The target is a PepSY domain-containing protein from a Nitrososphaerota archaeon.

Target sequence: MGYEHSRKEGSSHKQTPGLIDMLRARETTRKFLQQLHSTVIFKDAVLKKNVWEVTMDVGLIEEQLLHVKVDAYTGRILECA

Starting nanobody, numbered sequentially along the chain: QVQLVESGGGLVQAGGSLRLSCAASGSTISDYFMGWYRQAPGKQREVVATSASDDFTLYADSVKGRFTISRDNDKNTVDLQMNNLKPEDTADYYCRAIGPYSGDPDDDYWGQGTQVTVSS

This is the structural model for those sequences.
């Protein structure tokens, strides 16, 4: 049975070799935000065009959502809004 | 084995400015979250500013609009420009380098600090 890596013409858009996974994007985001926020609660992470969009709630009483973009190749935090 | 050496602290009048510098050796700062923290007498150490990359930084609310963190990858330094200084900014200031991934707890480095005193 040839299950391996035949050279199919479909591009692999779901996962590129060397991309960081969601857990790593989530953890690097938490580690960064914890420097400034006593509470960091994970809400969501989606991968779009090789960028993880991680959503964290840093609010104490009322919800305060931060949307953090993480480069899926390098793990670098690109922006936060 | 990152080493961090702060400089630029001193005595300054309220409303004045100082620029702190942190020289890193043993690794490139581009691999780290780089931050400035401070500790006033009798208080816990707190973050002042932290830089995730060349393009992204977060600031404590108490310093937002007055302080600016910046990186110089050629000199391997991270600076903190402090403007409109207030007596409440008086503290020892520390540079910190944090490895950005959770699986490396030993990748967290501190400098020895530089003292800033803001007189009224």
């Amino acid at each position: 049975m040839g299950y391996e890596h035949s050279r199919k013409e479909g591009s692999s858009h779901k996962q590129t070799p060397g991309l960081i996974d969601m857990l790593r994007a989530r953890e690097t985001t938490r580690k960064f935000l914890q420097q400034l926020h006593s509470t960091v609660i994970f809400k969501d992470a989606v991968l779009k065009k090789n960028v993880w969009e991680v959503t964290m709630d840093v609010g104490l009483i009322e919800e305060q959502l931060l949307h953090v973009k993480v480069d899926a190749y390098t793990g670098r935090i690109l922006e936060c809004a | 084995q990152v080493q961090l050496v702060e400089s630029g602290g001193g005595l300054v009048q309220a409303g004045g400015s100082l620029r702190l510098s942190c020289a890193a050796s043993g690794s490139t700062i581009s691999d780290y979250f780089m931050g400035w923290y401070r500790q006033a007498p009798g208080k816990q150490r707190e973050v002042v500013a932290t830089s995730a990359s060349d393009d992204f930084t977060l600031y404590a609310d108490s310093v937002k609009g007055r302080f600016t963190i910046s990186r110089d990858n050629d000199k391997n330094t991270v600076d903190l420009q402090m403007n409109n200084l207030k007596p409440e900014d008086t503290a020892d200031y520390y540079c910190r380098a944090i490895g950005p991934y959770s699986g490396d707890p030993d990748d967290d480095y501190w400098g020895q600090g530089t003292q800033v005193t803001v007189s009224s």

All structures and outcomes here are computed rather than measured, with each effect judged by comparing predicted interfaces.

The first variant changes the nanobody's Gly99 to Leu. This CDR3 glycine hydrogen-bonds through its backbone to the target's Lys31. Predicted binding is far weaker than for the starting design, which remains the parent, meaning the best design so far. No reliable complex emerges, so there are no new contacts to read. Glycine allows backbone angles and close approaches that other residues resist, and the loop may need that freedom to reach Lys31.

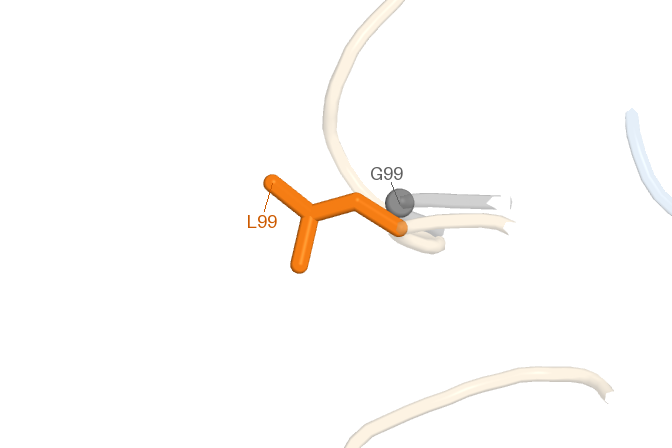
Gly99 to Leu, with the old side chain in gray and the new in orange; target residues are blue in these close-ups, but none is near enough to draw here. In every panel, a dashed line is a polar contact in that particular model; a bond that most other predictions lack is treated as absent in the text.

In CDR2, the mutation Ser51 to Ala removes a hydroxyl from a residue that only grazes the target's Phe32. This variant is predicted to bind better and becomes the parent. Ala51 has the same faint contact with Phe32, so the contacts don't explain the gain. A small nonpolar residue may simply sit more comfortably at the base of the loop.

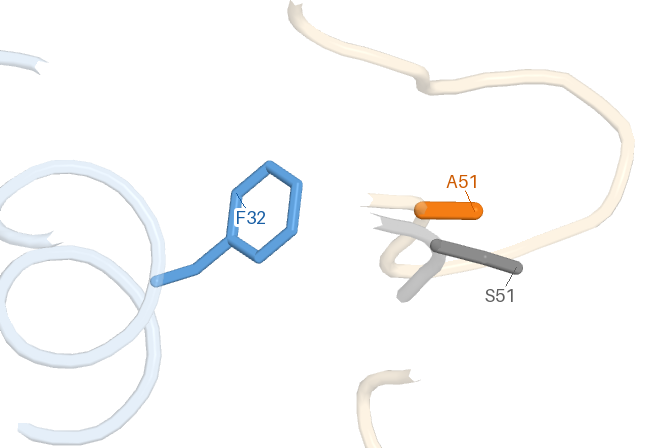
Ser51 to Ala, shown with the target's Phe32.

At the same position, Ala51 to Phe puts an aromatic ring in place of the methyl that brushes the target's Phe32. The calculation strongly disfavors it, and Ala51 stays. The model cannot place this nanobody with any certainty. Since serine fits and alanine does better, the likely problem is that this site has room only for a small side chain.

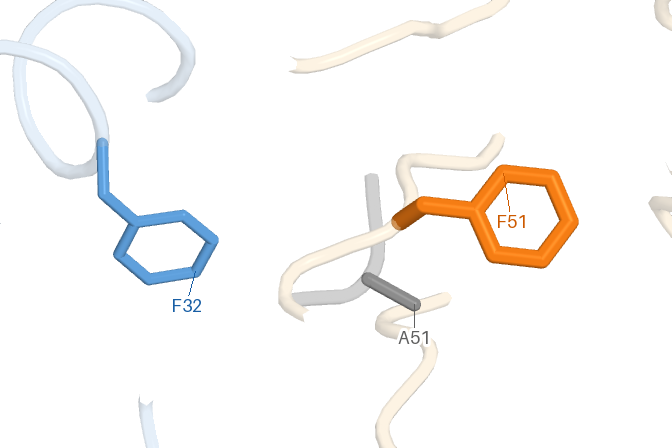
Ala51 to Phe, beside the target's Phe32.

Ser53 to Val alters a CDR2 residue that hydrogen-bonds to the target's backbone at Ile77 and Leu78. The variant is predicted to bind much worse than the parent, and its binding arrangement is unresolved. Valine has no hydroxyl to offer, and its branched side chain may crowd the target's main chain where serine fits closely.

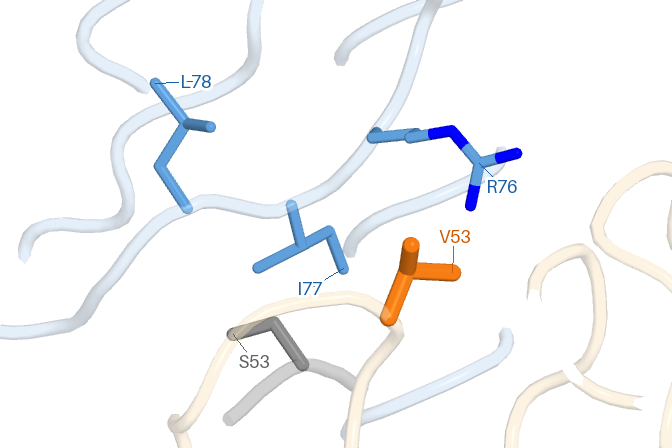
Ser53 to Val, overlaid on the parent's pose, with the target's Arg76, Ile77 and Leu78.

Next comes Leu58 to Met, also in CDR2. The leucine rests against Phe32, Leu33 and Leu36, a hydrophobic patch on a target helix. Predicted binding is weaker, so Leu58 is kept. Methionine reaches the same residues, which leaves the contacts silent on the cause. Its more flexible, unbranched chain may fill the space less snugly or cost more to hold still.

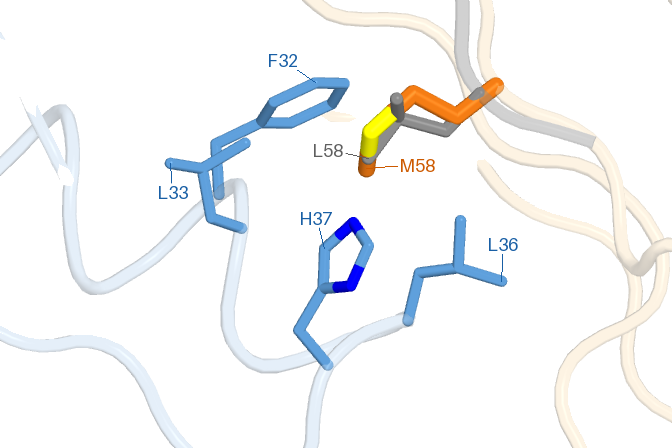
Leu58 to Met, with the target's Phe32, Leu33, Leu36 and His37.

Ser102 to Ala trims a CDR3 residue that makes only glancing contact with the target's Glu27 and Lys31. The calculation disfavors this variant by a wide margin and finds no dependable way to dock it. Such light contacts don't account for so large a loss. Perhaps the hydroxyl helps shape the loop or suits these charged neighbors.

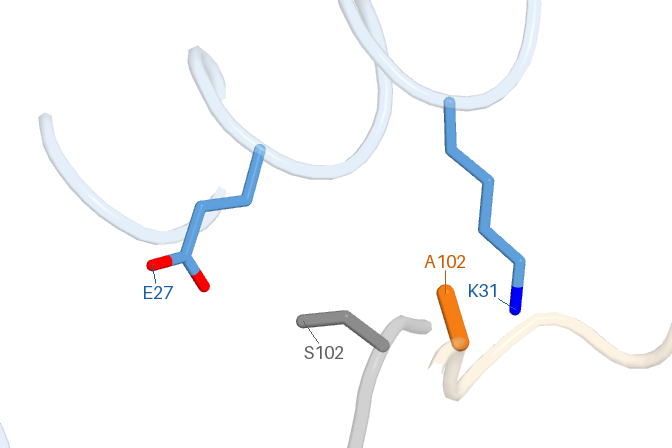
Ser102 to Ala, overlaid on the parent's pose, near the target's Glu27 and Lys31.

With Ile98 to Val, a CDR3 side chain lying against the target's Lys31 and Gln35 loses one carbon. Predicted binding is far weaker, and the complex becomes too uncertain to interpret. Lysine and glutamine have polar tips but nonpolar stems, and isoleucine may have just the reach to cover those stems. Ile98 is retained.

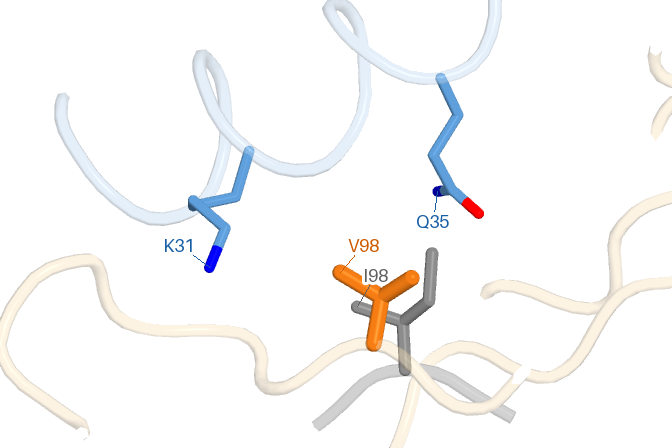
Ile98 to Val, with the target's Lys31 and Gln35.

Over in CDR1, Ser30 to Arg changes a residue whose backbone hydrogen-bonds to the target's Arg76. This variant is predicted to bind much worse, with no trustworthy placement on the target. A backbone bond could in principle survive the swap, so the side chain is the suspect. It brings bulk and a positive charge close to another arginine.

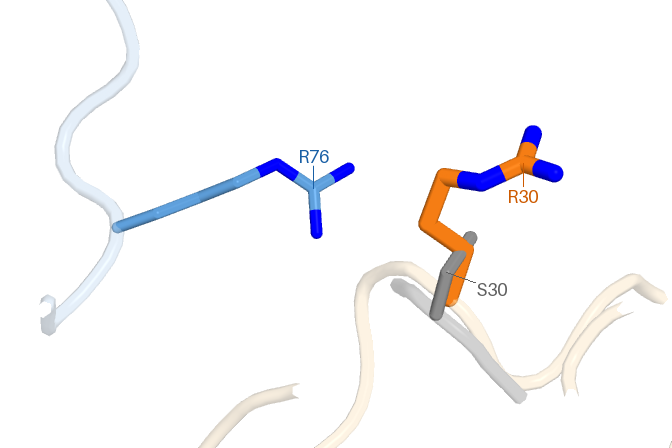
Ser30 to Arg, overlaid on the parent's pose, next to the target's Arg76.

Gly99 to Glu returns to the CDR3 glycine whose backbone bonds to the target's Lys31, this time with an acidic side chain. It is heavily disfavored by the calculation, and the parent is unchanged. The model settles on no credible complex, so there is no evidence of a salt bridge to the lysine. Leucine and glutamate differ greatly in chemistry yet fare alike, which suggests that having a side chain here is itself the trouble.

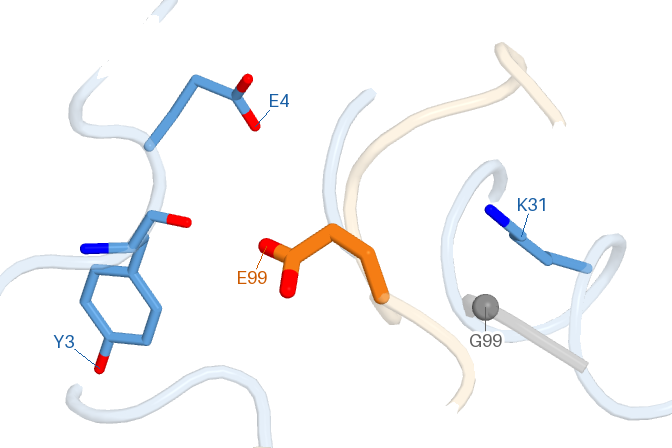
Gly99 to Glu, with the target's Tyr3, Glu4 and Lys31.

The mutation Asp55 to Val makes a CDR2 residue hydrophobic where it skims the target's Leu78 and Glu79. The variant is predicted to bind worse and is not carried forward. Val55 does settle against Leu78, and the nanobody's Phe56 picks up that residue too, but Ile98 loses its contact with the target's Lys31. The local gain may come with a shift of the nanobody that costs more on the CDR3 side.

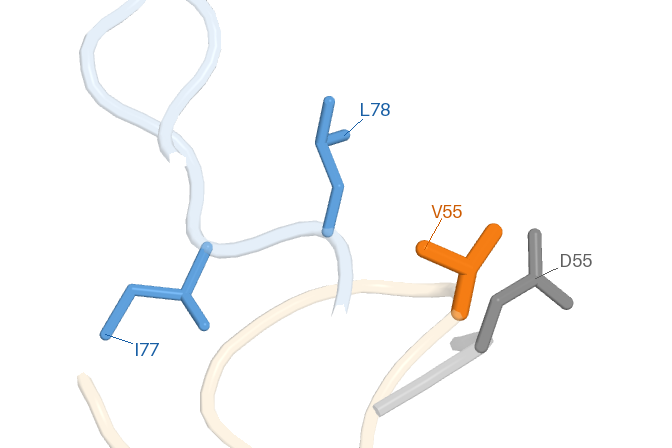
Asp55 to Val, with the parent overlaid on the variant's pose and the target's Ile77 and Leu78 drawn.

Tyr101 to Thr replaces a well-connected CDR3 residue. The tyrosine lies against the target's Arg24 and Gly75, bonds through its own backbone to Lys31, and hydrogen-bonds to the backbone of Thr74. Predicted binding is much weaker, and the docking is unreliable. Threonine keeps a hydroxyl but is probably far too short to span the space the ring occupies.

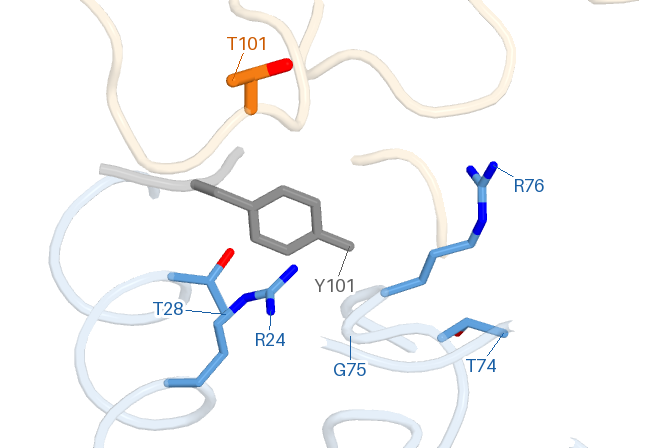
Tyr101 to Thr, overlaid on the parent's pose, with the target's Arg24, Thr28, Thr74, Gly75 and Arg76.

Tyr101 to Asn tries a small amide in place of the same tyrosine, which reaches the target's Arg24, Thr74 and Gly75. The calculation again strongly disfavors the change, leaving the nanobody without a well-defined position. Asparagine can form hydrogen bonds, but it offers little nonpolar surface. Together with threonine, it suggests that polar groups cannot stand in for the ring.

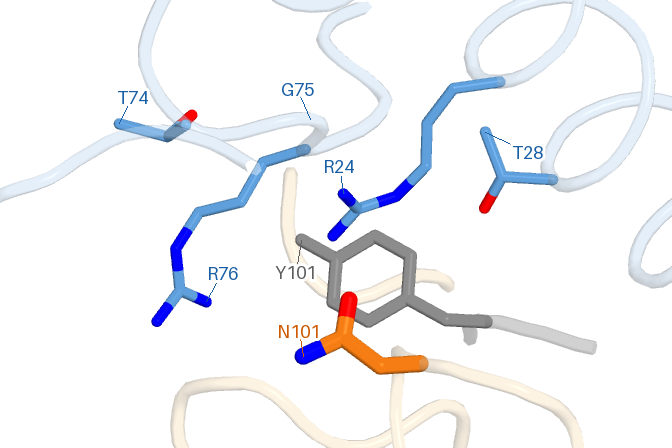
Tyr101 to Asn, overlaid on the parent's pose, among the target's Arg24, Thr28, Thr74, Gly75 and Arg76.

Ser102 to Trp puts the largest side chain where serine lightly meets the target's Glu27 and Lys31. The variant is predicted to bind far worse, and no convincing complex forms in the model. Bulk could be a problem, but alanine also loses badly, so size cannot be the whole story. Both replacements remove a small polar side chain that the loop may depend on.

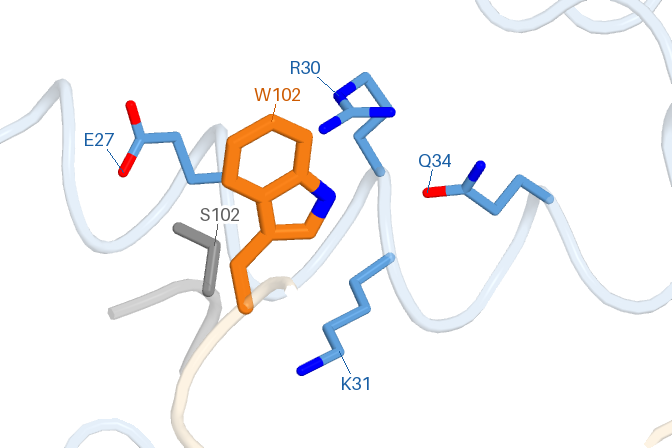
Ser102 to Trp, overlaid on the parent's pose, with the target's Glu27, Arg30, Lys31 and Gln34.

In CDR1, Phe33 to Leu keeps the position hydrophobic while removing its ring. That ring nestles against the target's Lys31, Phe32 and Ile77, bridging the helix and a neighboring loop. Predicted binding is far weaker than the parent's, and the variant's orientation is left in doubt. Leucine probably lacks the broad, flat face needed to meet both parts of the target at once.

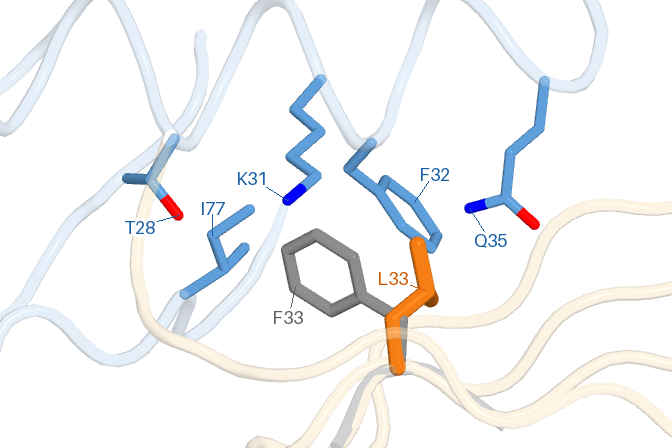
Phe33 to Leu, overlaid on the parent's pose, with the target's Thr28, Lys31, Phe32, Gln35 and Ile77.

Ser53 to Phe revisits the CDR2 serine that bonds to the target's backbone at Ile77 and Leu78. The calculation disfavors it strongly and gives no interface firm enough to inspect. Like valine, phenylalanine is both larger than serine and nonpolar. These variants therefore cannot tell us whether crowding or the missing hydroxyl matters more.

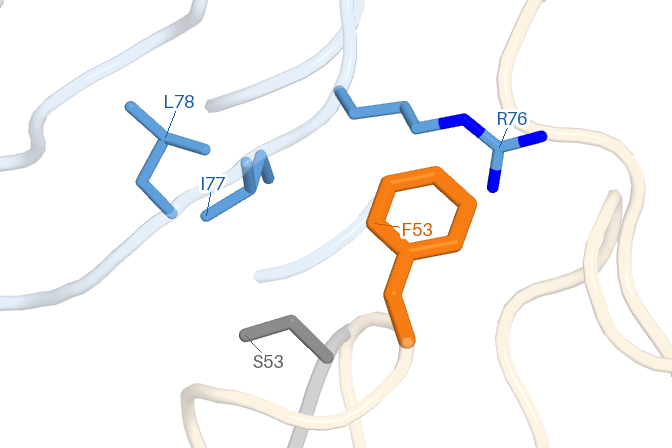
Ser53 to Phe, overlaid on the parent's pose, by the target's Arg76, Ile77 and Leu78.

Tyr101 to Trp enlarges the CDR3 ring that sits against the target's Arg24 and Gly75 and bonds to the Thr74 backbone. This variant is predicted to bind much worse, so Tyr101 remains. The modelled complex is too doubtful to supply new contacts. Being aromatic is evidently not enough, and the wider indole may not fit a space that accepts a six-membered ring.

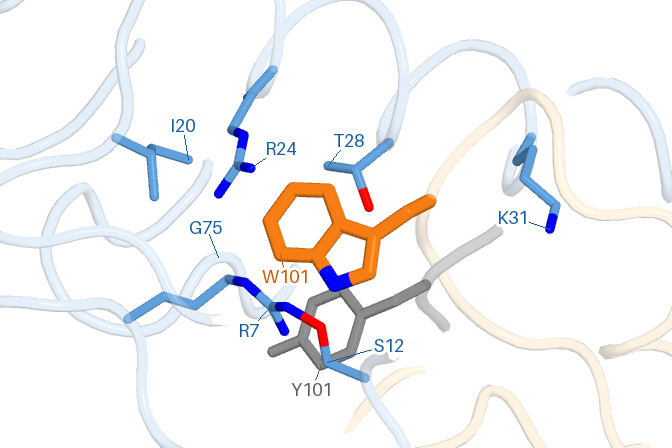
Tyr101 to Trp, with target residues including Arg24, Thr28, Lys31 and Gly75.

Phe33 to Trp likewise enlarges a ring, here the CDR1 one that meets the target's Lys31, Phe32 and Ile77. Predicted binding is much weaker, with no secure placement of the nanobody, and Phe33 stays. With a smaller and a larger hydrophobic residue both losing heavily, the site appears closely matched to the shape of phenylalanine.

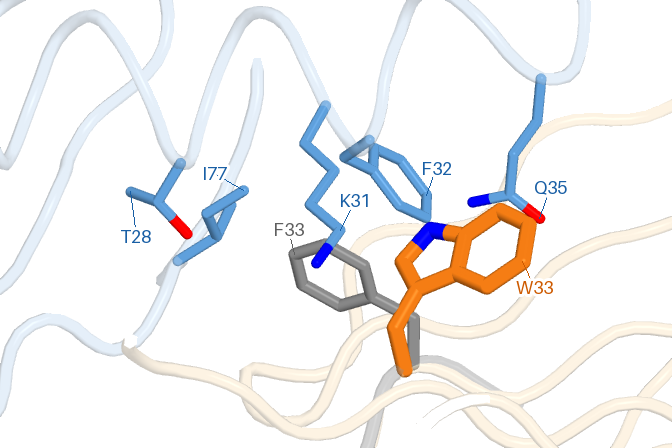
Phe33 to Trp, overlaid on the parent's pose, with the target's Thr28, Lys31, Phe32, Gln35 and Ile77.

Tyr101 to Phe removes only the hydroxyl from the residue that contacts the target's Arg24 and Gly75 and forms hydrogen bonds with Lys31 and Thr74. The calculation favors this variant, and it becomes the parent, carrying Ala51 along. Phe101 now lies against Thr28 and Gly75, while the Arg24 contact and the hydrogen bonds drop out of this model. The ring's size and shape seem to be what count, which also fits the results with threonine, asparagine and tryptophan. Without its hydroxyl, the ring may be freer to settle toward the helix.

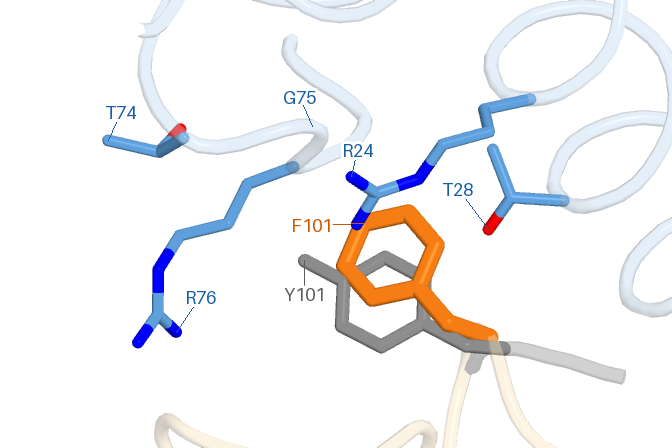
Tyr101 to Phe, with the target's Arg24, Thr28, Thr74, Gly75 and Arg76.

Phe56 to Ile changes a CDR2 residue that spreads across the target's Phe32, Leu33, Val68, Ile77, Glu79 and Cys80. The variant is predicted to bind better and takes over as the parent. Ile56 keeps Phe32, Ile77 and Glu79 and adds Leu78, giving up Leu33, Val68 and Cys80. Elsewhere, the nanobody's Phe101 gains contact with the target's Arg24, and Ser53 loses its hydrogen bonds to the Ile77 and Leu78 backbone. The compact side chain may let the whole nanobody seat more comfortably. The result also suggests that those Ser53 bonds are dispensable, at least in this setting, so crowding may better explain the earlier losses at that position.

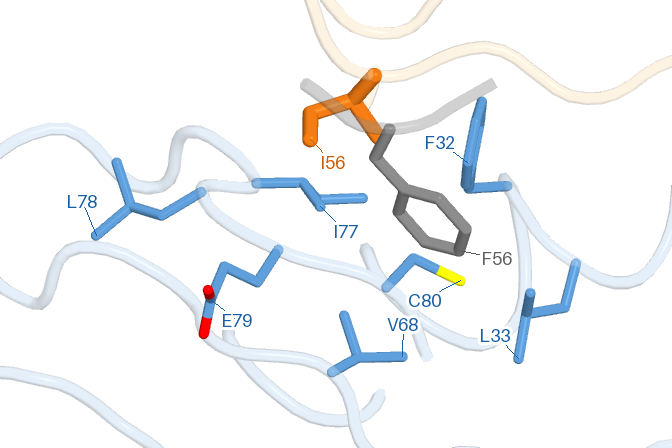
Phe56 to Ile, with the target's Phe32, Leu33, Val68, Ile77, Leu78, Glu79 and Cys80.

That variant is the best design overall, combining Ser51 to Ala, Tyr101 to Phe and Phe56 to Ile. Its predicted binding is far stronger than that of the starting nanobody, and its interface is modelled with confidence.

Final sequence: QVQLVESGGGLVQAGGSLRLSCAASGSTISDYFMGWYRQAPGKQREVVATAASDDITLYADSVKGRFTISRDNDKNTVDLQMNNLKPEDTADYYCRAIGPFSGDPDDDYWGQGTQVTVSS

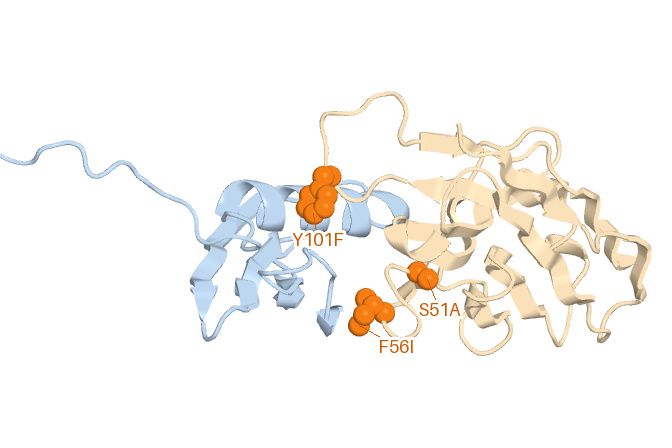
The whole final complex, with the target in pale blue, the nanobody in pale orange and the side chains that differ from the start as orange spheres.

The predictions favor a binder that covers the target's helical face from Arg24 to Leu36 along with the adjacent loop and strand from Arg76 to Glu79. The hydrophobic center is the target's Phe32 and Ile77, met by the nanobody's Phe33, Ala52 and Ile56, with Leu58 extending the cover to the target's Leu36. Fit seems to matter more than bulk here: phenylalanine is preferred to leucine or tryptophan at binder position 33, isoleucine to phenylalanine at 56, and leucine to methionine at 58. The nanobody's Tyr37 and Thr50 hydrogen-bond to the target's Gln35, and its Val47 lies against Gln35 and Leu36, though none of these three is varied.

In CDR3, the calculation favors isoleucine at 98 against the target's Lys31 and Gln35, glycine at 99, a plain phenyl ring at 101 against Arg24 and Thr28, and serine at 102. The backbones of Gly99 and Phe101 bond to the target's Lys31 in the final model, and that of Pro100 to Thr28, so the shape of this loop probably matters as much as its side chains.

The predictions also favor keeping binder positions 51 and 53 small, with alanine and serine respectively, and keeping aspartate over valine at 55. They argue against arginine at 30 near the target's Arg76, added side chains at 99, and tryptophan at 33, 101 or 102. Trimming is no general recipe either, since valine at 98 and alanine at 102 are both predicted to bind far worse.